Burying a carboxylate costs the water around it, and a binder must repay that loss with charges or hydrogen bonds. This is the problem posed by a glutaredoxin domain-containing protein from Candidatus Methanollivieraceae, where the site spans an acidic helix and the neighbouring loops.

Target: MHKNRRFLAYGNQRFPTIKIFTLPVCPKCHLLMDKMEELGIKFEELTMTDPEPQTELLMNDIYTNVTPVLFLNGRYYTHRDLFDGEYVRENIIKLLEGREVK

Starting antibody Fv: VH: QVQLKESGPGLVAPSQSLSITCTVSGFSPTVHQDHWVRQPPGKGLEWLGVIRFNGQTSYNSALMSRVSISKDNSKSQVFLKMKSLQTDDTAMYYCARVVFIKGVPGHQLTYWGQGTSVTVSS VL: QAVVTQESALTTSPGETVTLTCRSSTGAVTTVNKANWVQEKPDHLFTGLIGGTSNRNPGVPARFSGSLIGDKAALTITGAQTEDEAIYFCALWYNRKWVFGGGTKLTVL

Backbone model:
């Protein structure tokens, strides 16, 4: 039975959680996480030294051993999708800007 | 306005452990970093470590075996723990919050606590 | 281990322009180092001025600016005031870690 419109307007949690798949030694992982923080992006970090993150990538046909991998808006983006040299690609930044939290 | 306040033991005996609490009040962005920095008497600043909003930590390489940072989001508190204190750990200890300014790239060590004095002496 | 070097002391006068510098032992300072400038006033009052090389924190007077000059980060005070007498620390970001410089004591006479 329910709640009024104002309560439902805060239901912004219907987007999937942003996830970054990392390894302990990963300079590019830190560049991406720094950029996401600068943009006000809330995210979950999953280390590939754990079996569950490895299994998630394999079950989604992501067969890379190079990190980072970013899960954003239902898609997995690999290192090549994410970076131009040491810079996060502009198309990724624009997608992230839509996910800023307060 | 974000405000930070450190609370610590003041005096600690050598070889004992230090615990300092940073209490954060006021409005703050959800995405932030909390840093610990110390200043020994008559010396400059030494960075100790960071905890990010998601609980990830990084530490000063020279101190990482002795330093631990944690937080309790429900209480808006950040904790510094150091073990095996010696007299050269005597310093002012500060927490500082990095916030991210909308439309402005970069990490901003914007807010600093007043500091708490820790003396390591028998 | 990176070492961050600053002038130990500088003297200026009210109304003058003064520039403080911040050098990295690892090479040229770039925007990747996210240079920060922090002011210490008596007694142990710390205020963040500049971060991300050039970005003023809220409430910081416009006379403070940050930049890269040659291979160094720089803090410029245009039209120094007597209340700017303080110690100024720079901090450079090195892959998850801050390294602070030794601080510059600015005297305004």
């Amino acid at each position: 039975m329910h709640k009024n419109r104002r309560f439902l307007a805060y239901g912004n949690q219907r987007f999937p959680t942003i996830k970054i798949f990392t390894l302990p030694v990963c300079p590019k992982c830190h560049l991406l996480m720094d950029k996401m923080e600068e943009l006000g992006i809330k995210f979950e970090e999953l280390t590939m030294t754990d079996p569950e993150p490895q299994t998630e990538l394999l079950m989604n046909d992501i067969y890379t051993n190079v990190t980072p991998v970013l899960f954003l808006n239902g898609r997995y983006y690999t290192h090549r999708d994410l970076f131009d040299g040491e810079y996060v690609r502009e198309n990724i930044i624009k997608l992230l800007e839509g996910r800023e939290v307060k | 306005q974000v405000q930070l306040k450190e609370s610590g033991p003041g005096l600690v005996a050598p070889s004992q452990s230090l615990s300092i609490t940073c209490t954060v009040s006021g409005f703050s962005p959800t995405v932030h970093q909390d840093h610990w920095v110390r200043q020994p008497p008559g010396k400059g600043l030494e960075w100790l470590g960071v905890i990010r909003f998601n609980g990830q930590t990084s530490y000063n390489s020279a101190l990482m075996s002795r330093v631990s940072i944690s937080k309790d989001n429900s209480k808006s508190q950040v904790f510094l723990k150091m073990k095996s204190l010696q007299t050269d750990d005597t310093a002012m200890y500060y927490c500082a919050r990095v916030v991210f300014i909308k439309g402005v790239p970069g990490h901003q060590l914007t807010y600093w606590g007043q500091g708490t004095s820790v003396t390591v002496s028998s | 281990q990176a070492v961050v070097t600053q002038e130990s002391a500088l003297t200026t006068s009210p109304g003058e322009t003064v520039t403080l510098t911040c050098r990295s032992s690892t090479g040229a300072v770039t925007t990747v180092n996210k240079a920060n400038w922090v002011q210490e006033k008596p007694d142990h009052l710390f205020t963040g001025l500049i971060g991300g090389t050039s970005n003023r924190n809220p409430g910081v007077p416009a006379r403070f600016s940050g930049s890269l000059i040659g291979d160094k980060a720089a803090l410029t005070i245009t039209g120094a005031q007597t209340e700017d007498e303080a110690i100024y620390f720079c901090a450079l970001w090195y892959n998850r870690k801050w390294v602070f410089g030794g601080g510059t004591k600015l005297t305004v006479l």

All structures and binding outcomes described here are computational predictions, not experimental measurements. H: and L: mark the antibody's heavy and light chains, each numbered sequentially; unprefixed residues belong to the target. Each candidate is made from and compared with the reference, the best design so far.

With H:p.Arg52Asn in CDR-H2, the first candidate scores far below the starting design. The arginine forms salt bridges with Asp34 and Glu37. Asparagine, shorter and neutral, probably cannot compensate these acids, and no reliable binding pose emerges.

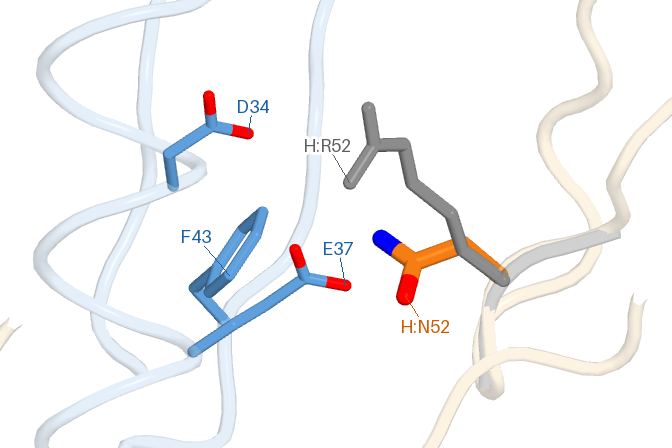
H:p.Arg52Asn overlaid on the reference pose near Asp34, Glu37 and Phe43, with the old side chain gray, the new one orange and target residues blue. Dashes in these pictures mark polar contacts in a single prediction; only those that persist from model to model count as bonds in the text.

H:p.Arg52Asp is also expected to give a much weaker binder. The pose is again uncertain, but a negative charge in place of the arginine would plausibly repel both former partners.

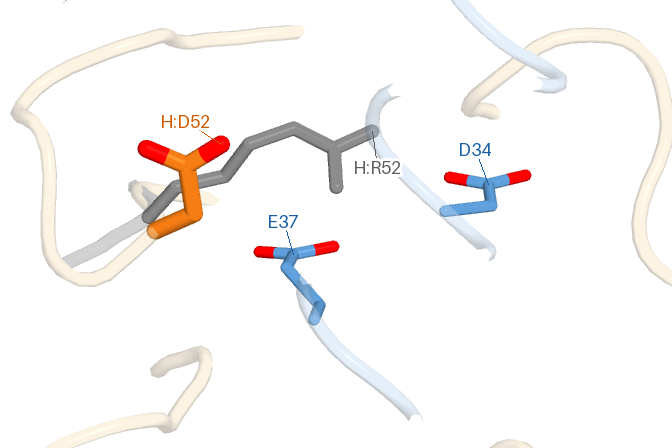
H:p.Arg52Asp overlaid beside Asp34 and Glu37.

The CDR-H3 replacement H:p.Phe100Met scores well below the reference. The phenyl ring rests against Glu37 and Glu38. Flexible methionine may be a poor substitute for that flat surface, although its own contacts cannot be assigned.

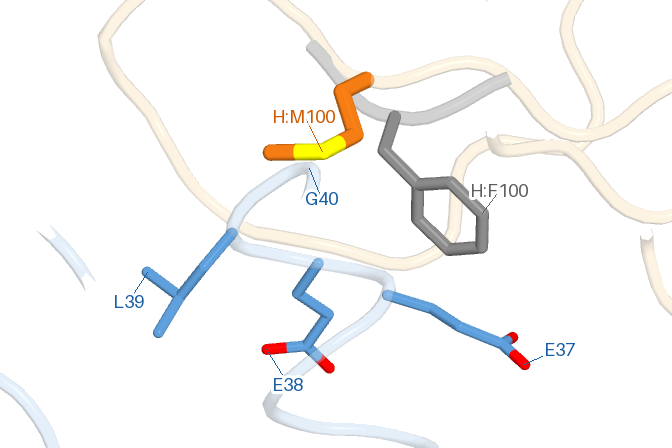
H:p.Phe100Met with Glu37, Glu38, Leu39 and Gly40.

In the same loop, H:p.Lys102Tyr brings a steep fall in predicted binding. The lysine only grazes Glu100 and the candidate has no dependable pose, so contacts do not explain the result. Losing positive charge near an acidic surface might contribute.

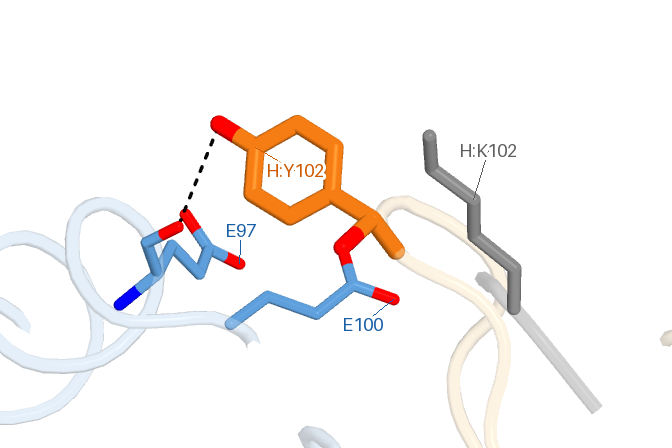
H:p.Lys102Tyr near Glu97 and Glu100.

Combining H:p.Phe53Met, H:p.Phe100Pro and H:p.Lys102Glu is expected to make a far weaker binder. The candidate gives up the ring lying against Lys42 and Phe43, removes the ring on the helix and reverses a charge near Glu100. It cannot be placed with confidence, and the effects are inseparable.

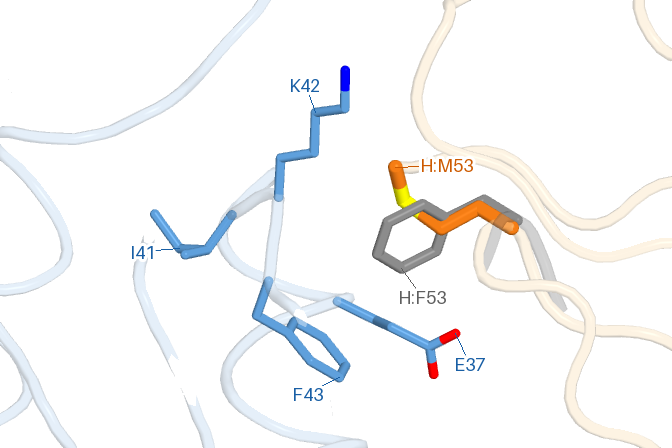
H:p.Phe53Met overlaid near Glu37, Ile41, Lys42 and Phe43.

A candidate carrying H:p.Gln33Glu, H:p.Phe53Ile and H:p.Gly106Thr scores far below the reference. H:Gln33 hydrogen-bonds to Glu37, which glutamate would probably repel. Isoleucine removes an aromatic face, and threonine adds bulk where glycine skims Glu38. With the pose unresolved, any of these could be responsible.

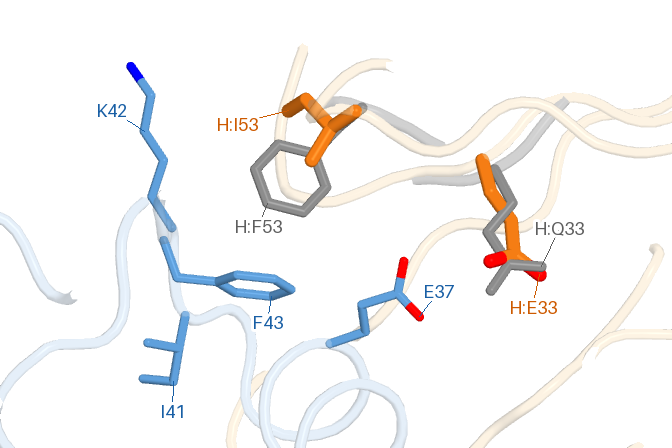
H:p.Phe53Ile and H:p.Gln33Glu overlaid near Glu37, Ile41, Lys42 and Phe43.

L:p.Arg96Lys, in CDR-L3, is expected to be a much weaker binder. The arginine lies against His30 and hydrogen-bonds to it, whereas the lysine candidate finds no trustworthy pose. Because charge is conserved, the flat guanidinium group and its reach seem to matter.

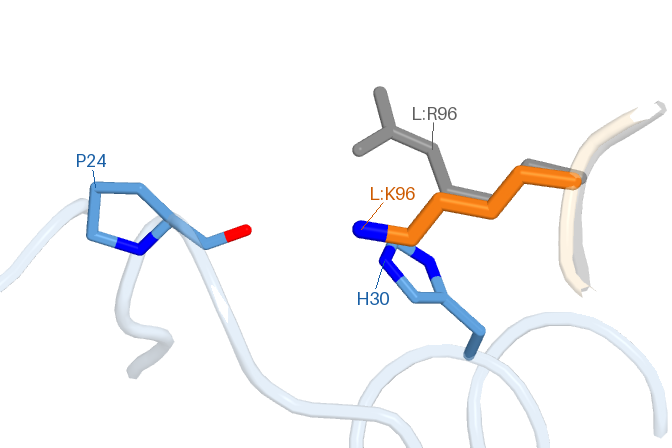
L:p.Arg96Lys overlaid near Pro24 and His30.

L:p.Arg96Asn likewise scores far below the reference and leaves the pose undefined. An amide can form hydrogen bonds, but this one is probably too short to reproduce the contact with His30.

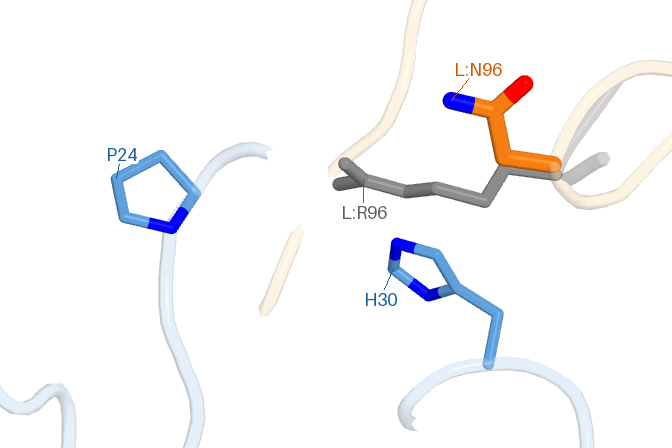
L:p.Arg96Asn overlaid near Pro24 and His30.

Together, H:p.Phe53Trp, L:p.Val32Trp and L:p.Arg96Glu sharply weaken predicted binding. They enlarge the ring beside Lys42, add bulk at a CDR-L1 position lacking steady contact, and remove the arginine at His30. No convincing pose results; the earlier candidates suggest that losing this arginine could suffice.

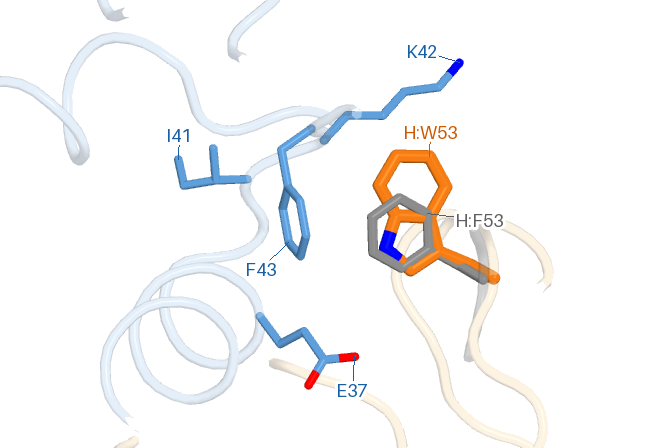
H:p.Phe53Trp overlaid near Glu37, Ile41, Lys42 and Phe43.

The candidate with H:p.Pro29Asp, H:p.His107Leu and L:p.Trp93Arg is expected to be a stronger binder. In a shifted pose, H:Asp29 forms a salt bridge and a backbone hydrogen bond with Lys42, where proline had no stable contact. L:Arg93 pairs with Glu38, replacing the tryptophan's hydrogen bond to Asp34, while H:Leu107 gives up the histidine's contacts with Asp34 and Glu38. L:Arg96 gains a salt bridge to Asp34, and H:Arg52 loses its bridge to Glu37. Better charge matching is a plausible cause, though no replacement is isolated. All three enter the reference.

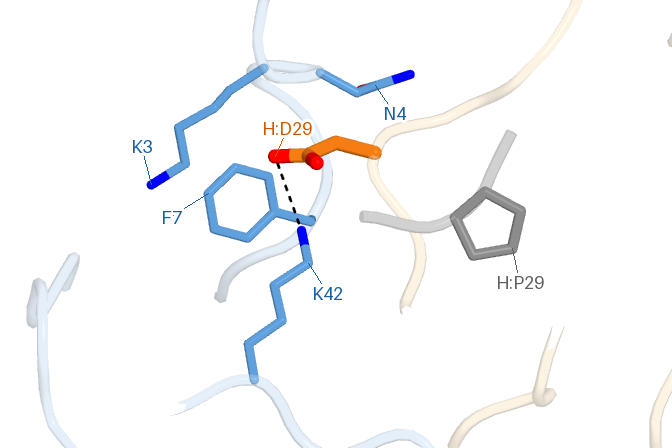
H:p.Pro29Asp near Lys3, Asn4, Phe7 and Lys42, with the old binder overlaid on the new pose.

Pairing H:p.Gln33Glu with L:p.Lys34Asn scores far below this new reference. The original residues supply a hydrogen bond to Glu37 and a salt bridge to Glu38. The pose is unreliable, but both replacements make the binder more negative opposite the helix, which is probably unfavorable.

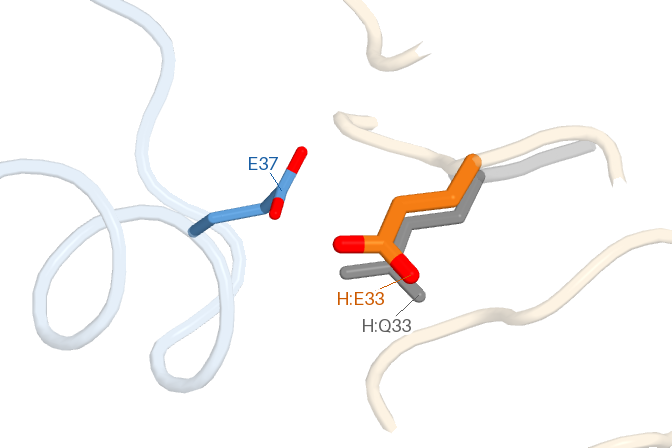
H:p.Gln33Glu overlaid beside Glu37.

H:p.Phe53Ala alone is expected to yield a far weaker binder, with no settled pose. The ring now leans on Lys42, and a methyl group presumably covers too little of that long side chain.

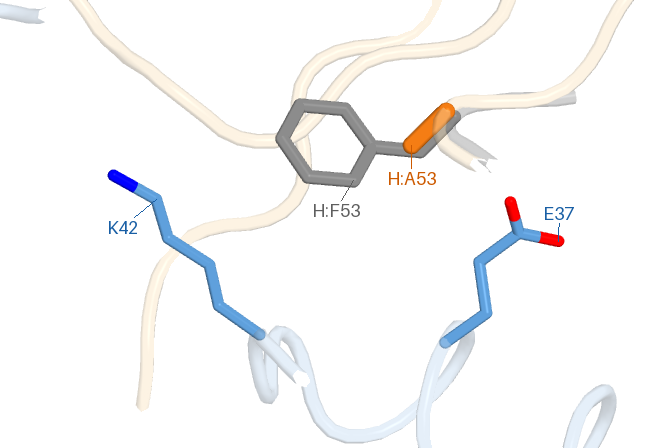
H:p.Phe53Ala overlaid near Glu37 and Lys42.

L:p.Lys34Tyr scores above the reference and is carried forward. The salt bridge to Glu38 gives way to a hydrogen bond, and the tyrosine lies against both Asp34 and Glu38. Broader coverage with a polar tip apparently outweighs the lost charge. The pose also moves: H:Phe100 leaves Glu37 and Glu38 for Leu39, H:Gln56 hydrogen-bonds to Glu45, and L:Arg96 loses its hydrogen bond to His30.

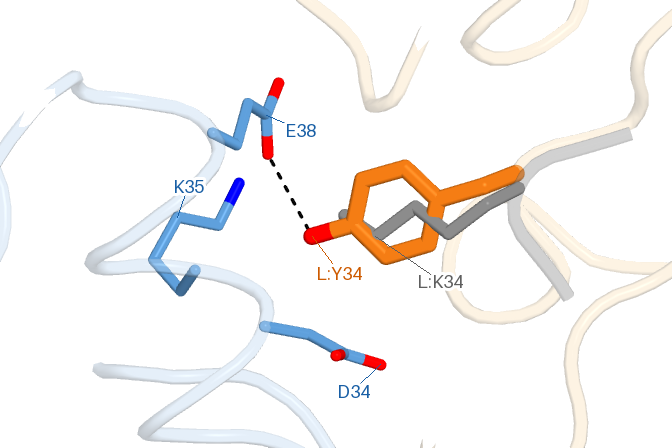
L:p.Lys34Tyr with Asp34, Lys35 and Glu38, the old binder overlaid on the new pose.

A stronger binder is expected from H:p.Gln56Lys, which joins the reference. The lysine keeps the glutamine's contact with Glu45 but drops the hydrogen bond and forms no salt bridge itself. Instead, Glu45 gains a hydrogen bond from H:Asn54 and a salt bridge with L:Arg96, so the benefit may be indirect.

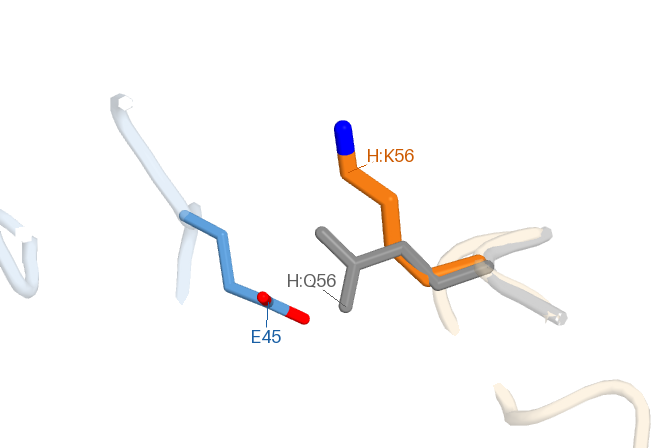
H:p.Gln56Lys beside Glu45.

With H:p.Phe100Tyr, L:p.Val32Leu and L:p.Arg93Val, the candidate scores far below the reference. In the reference, H:Phe100 touches Leu39, Gly40 and Glu100; L:Val32 meets Leu31, Glu86 and Tyr87; and L:Arg93 pairs with Asp34. Crowding or the lost charge could explain the drop, but no credible pose is available to distinguish them.

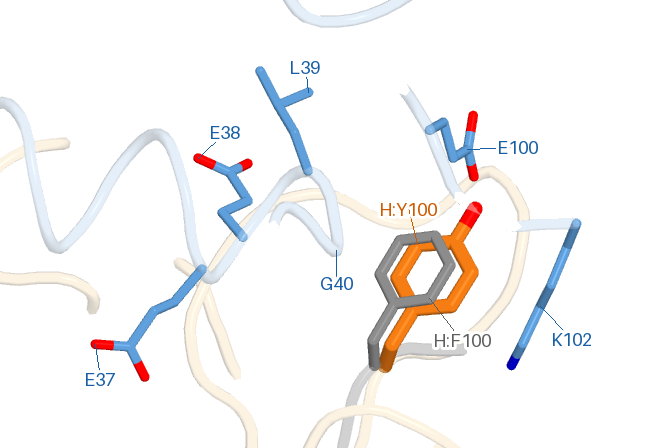
H:p.Phe100Tyr overlaid near Glu37, Glu38, Leu39, Gly40, Glu100 and Lys102.

H:p.Arg52Trp with L:p.Tyr34Arg is expected to be a much weaker binder. H:Trp52 hydrogen-bonds to Glu37, which the arginine now only brushes, and L:Arg34 trades the tyrosine's packing and hydrogen bond for salt bridges to Glu37 and Glu38. The pose shifts, separating H:Phe53 from Glu37 and H:Phe100 from Leu39. The new ion pairs apparently do not make up for the lost fit.

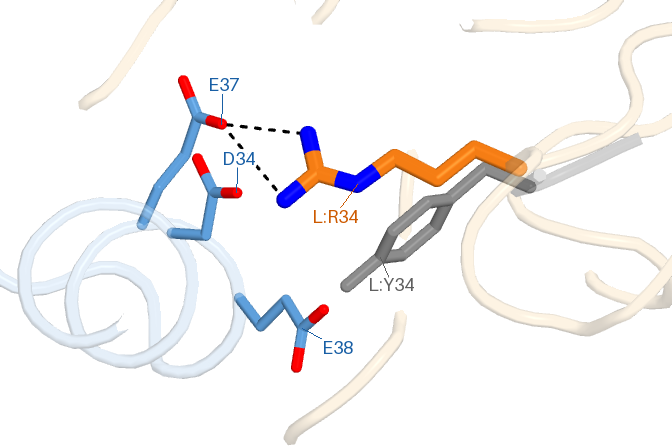
L:p.Tyr34Arg with Asp34, Glu37 and Glu38, the old binder overlaid on the new pose.

The pair H:p.Val31Trp and H:p.Phe53Tyr scores above the reference, and both are retained. Tryptophan keeps the valine's contacts with Glu37, Gly40 and Lys42, reaches Val101 and hydrogen-bonds to the Ile41 backbone. Tyrosine stays on Lys42 and exchanges packing on Glu37 and Phe43 for a hydrogen bond to the Phe43 backbone. Both rings carry polar groups, which probably suits this loop's accessible main chain. H:Arg52 regains its salt bridge to Glu37, H:Thr30 bonds to Lys42, and H:Gly106 bonds to Glu38 backbone to backbone. H:Asp29 loses its salt bridge, and H:Asn54 and H:Lys56 release Glu45.

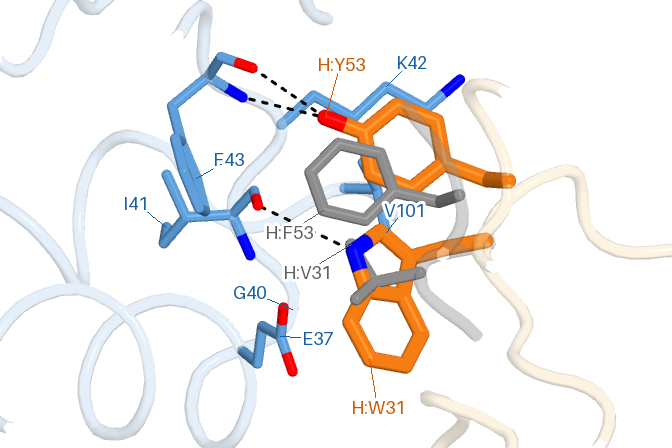
H:p.Val31Trp and H:p.Phe53Tyr with Glu37, Gly40, Ile41, Lys42, Phe43 and Val101.

Making H:p.Tyr53Phe together with H:p.Leu107Phe is expected to produce a far weaker binder. H:Phe53 recovers its packing on Glu37 and Phe43 but lacks the backbone hydrogen bond. H:Leu107, by now seated against Asp34, Glu37 and Glu38, becomes a ring that misses Glu38. Either loss may matter.

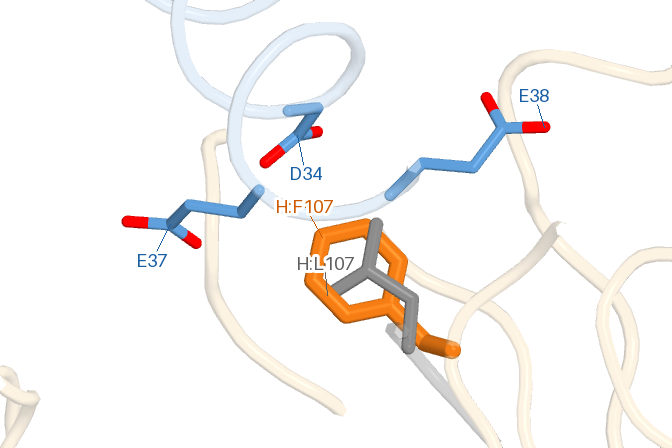
H:p.Leu107Phe with Asp34, Glu37 and Glu38.

The best design therefore carries H:p.Pro29Asp, H:p.Val31Trp, H:p.Phe53Tyr, H:p.Gln56Lys, H:p.His107Leu, L:p.Lys34Tyr and L:p.Trp93Arg. It scores far above the start, and its interface is predicted with confidence.

Final Fv: VH: QVQLKESGPGLVAPSQSLSITCTVSGFSDTWHQDHWVRQPPGKGLEWLGVIRYNGKTSYNSALMSRVSISKDNSKSQVFLKMKSLQTDDTAMYYCARVVFIKGVPGLQLTYWGQGTSVTVSS VL: QAVVTQESALTTSPGETVTLTCRSSTGAVTTVNYANWVQEKPDHLFTGLIGGTSNRNPGVPARFSGSLIGDKAALTITGAQTEDEAIYFCALRYNRKWVFGGGTKLTVL

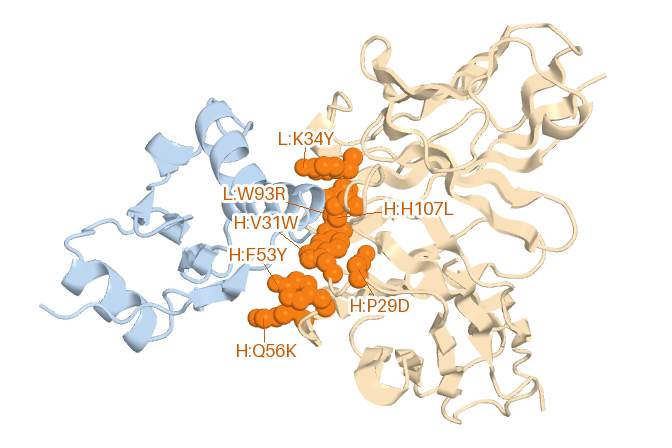
The final complex, with the target pale blue, the binder pale orange and side chains that differ from the start as orange spheres.

For this target, the predictions favor arginines around Asp34 and Glu37, supplied by H:Arg52, L:Arg93 and L:Arg96, alongside a neutral hydrogen-bonding partner at H:Gln33. L:Arg96 also joins L:Asn95 against His30. At Glu38 they favor the ring and hydroxyl of L:Tyr34 over lysine, with H:Leu107 packed close by. The loop from Gly40 to Phe43 is best served by aromatics that also bond to its backbone, H:Trp31 and H:Tyr53, while H:Phe100 and L:Val32 cover Leu39 and Leu31, respectively. H:Lys56 and H:Lys102 are favored despite little direct contact. The predictions argue against acids facing the helix, substitutes for H:Arg52 or L:Arg96, loss of the rings at H:53 and H:100, and adding salt bridges at the expense of packing.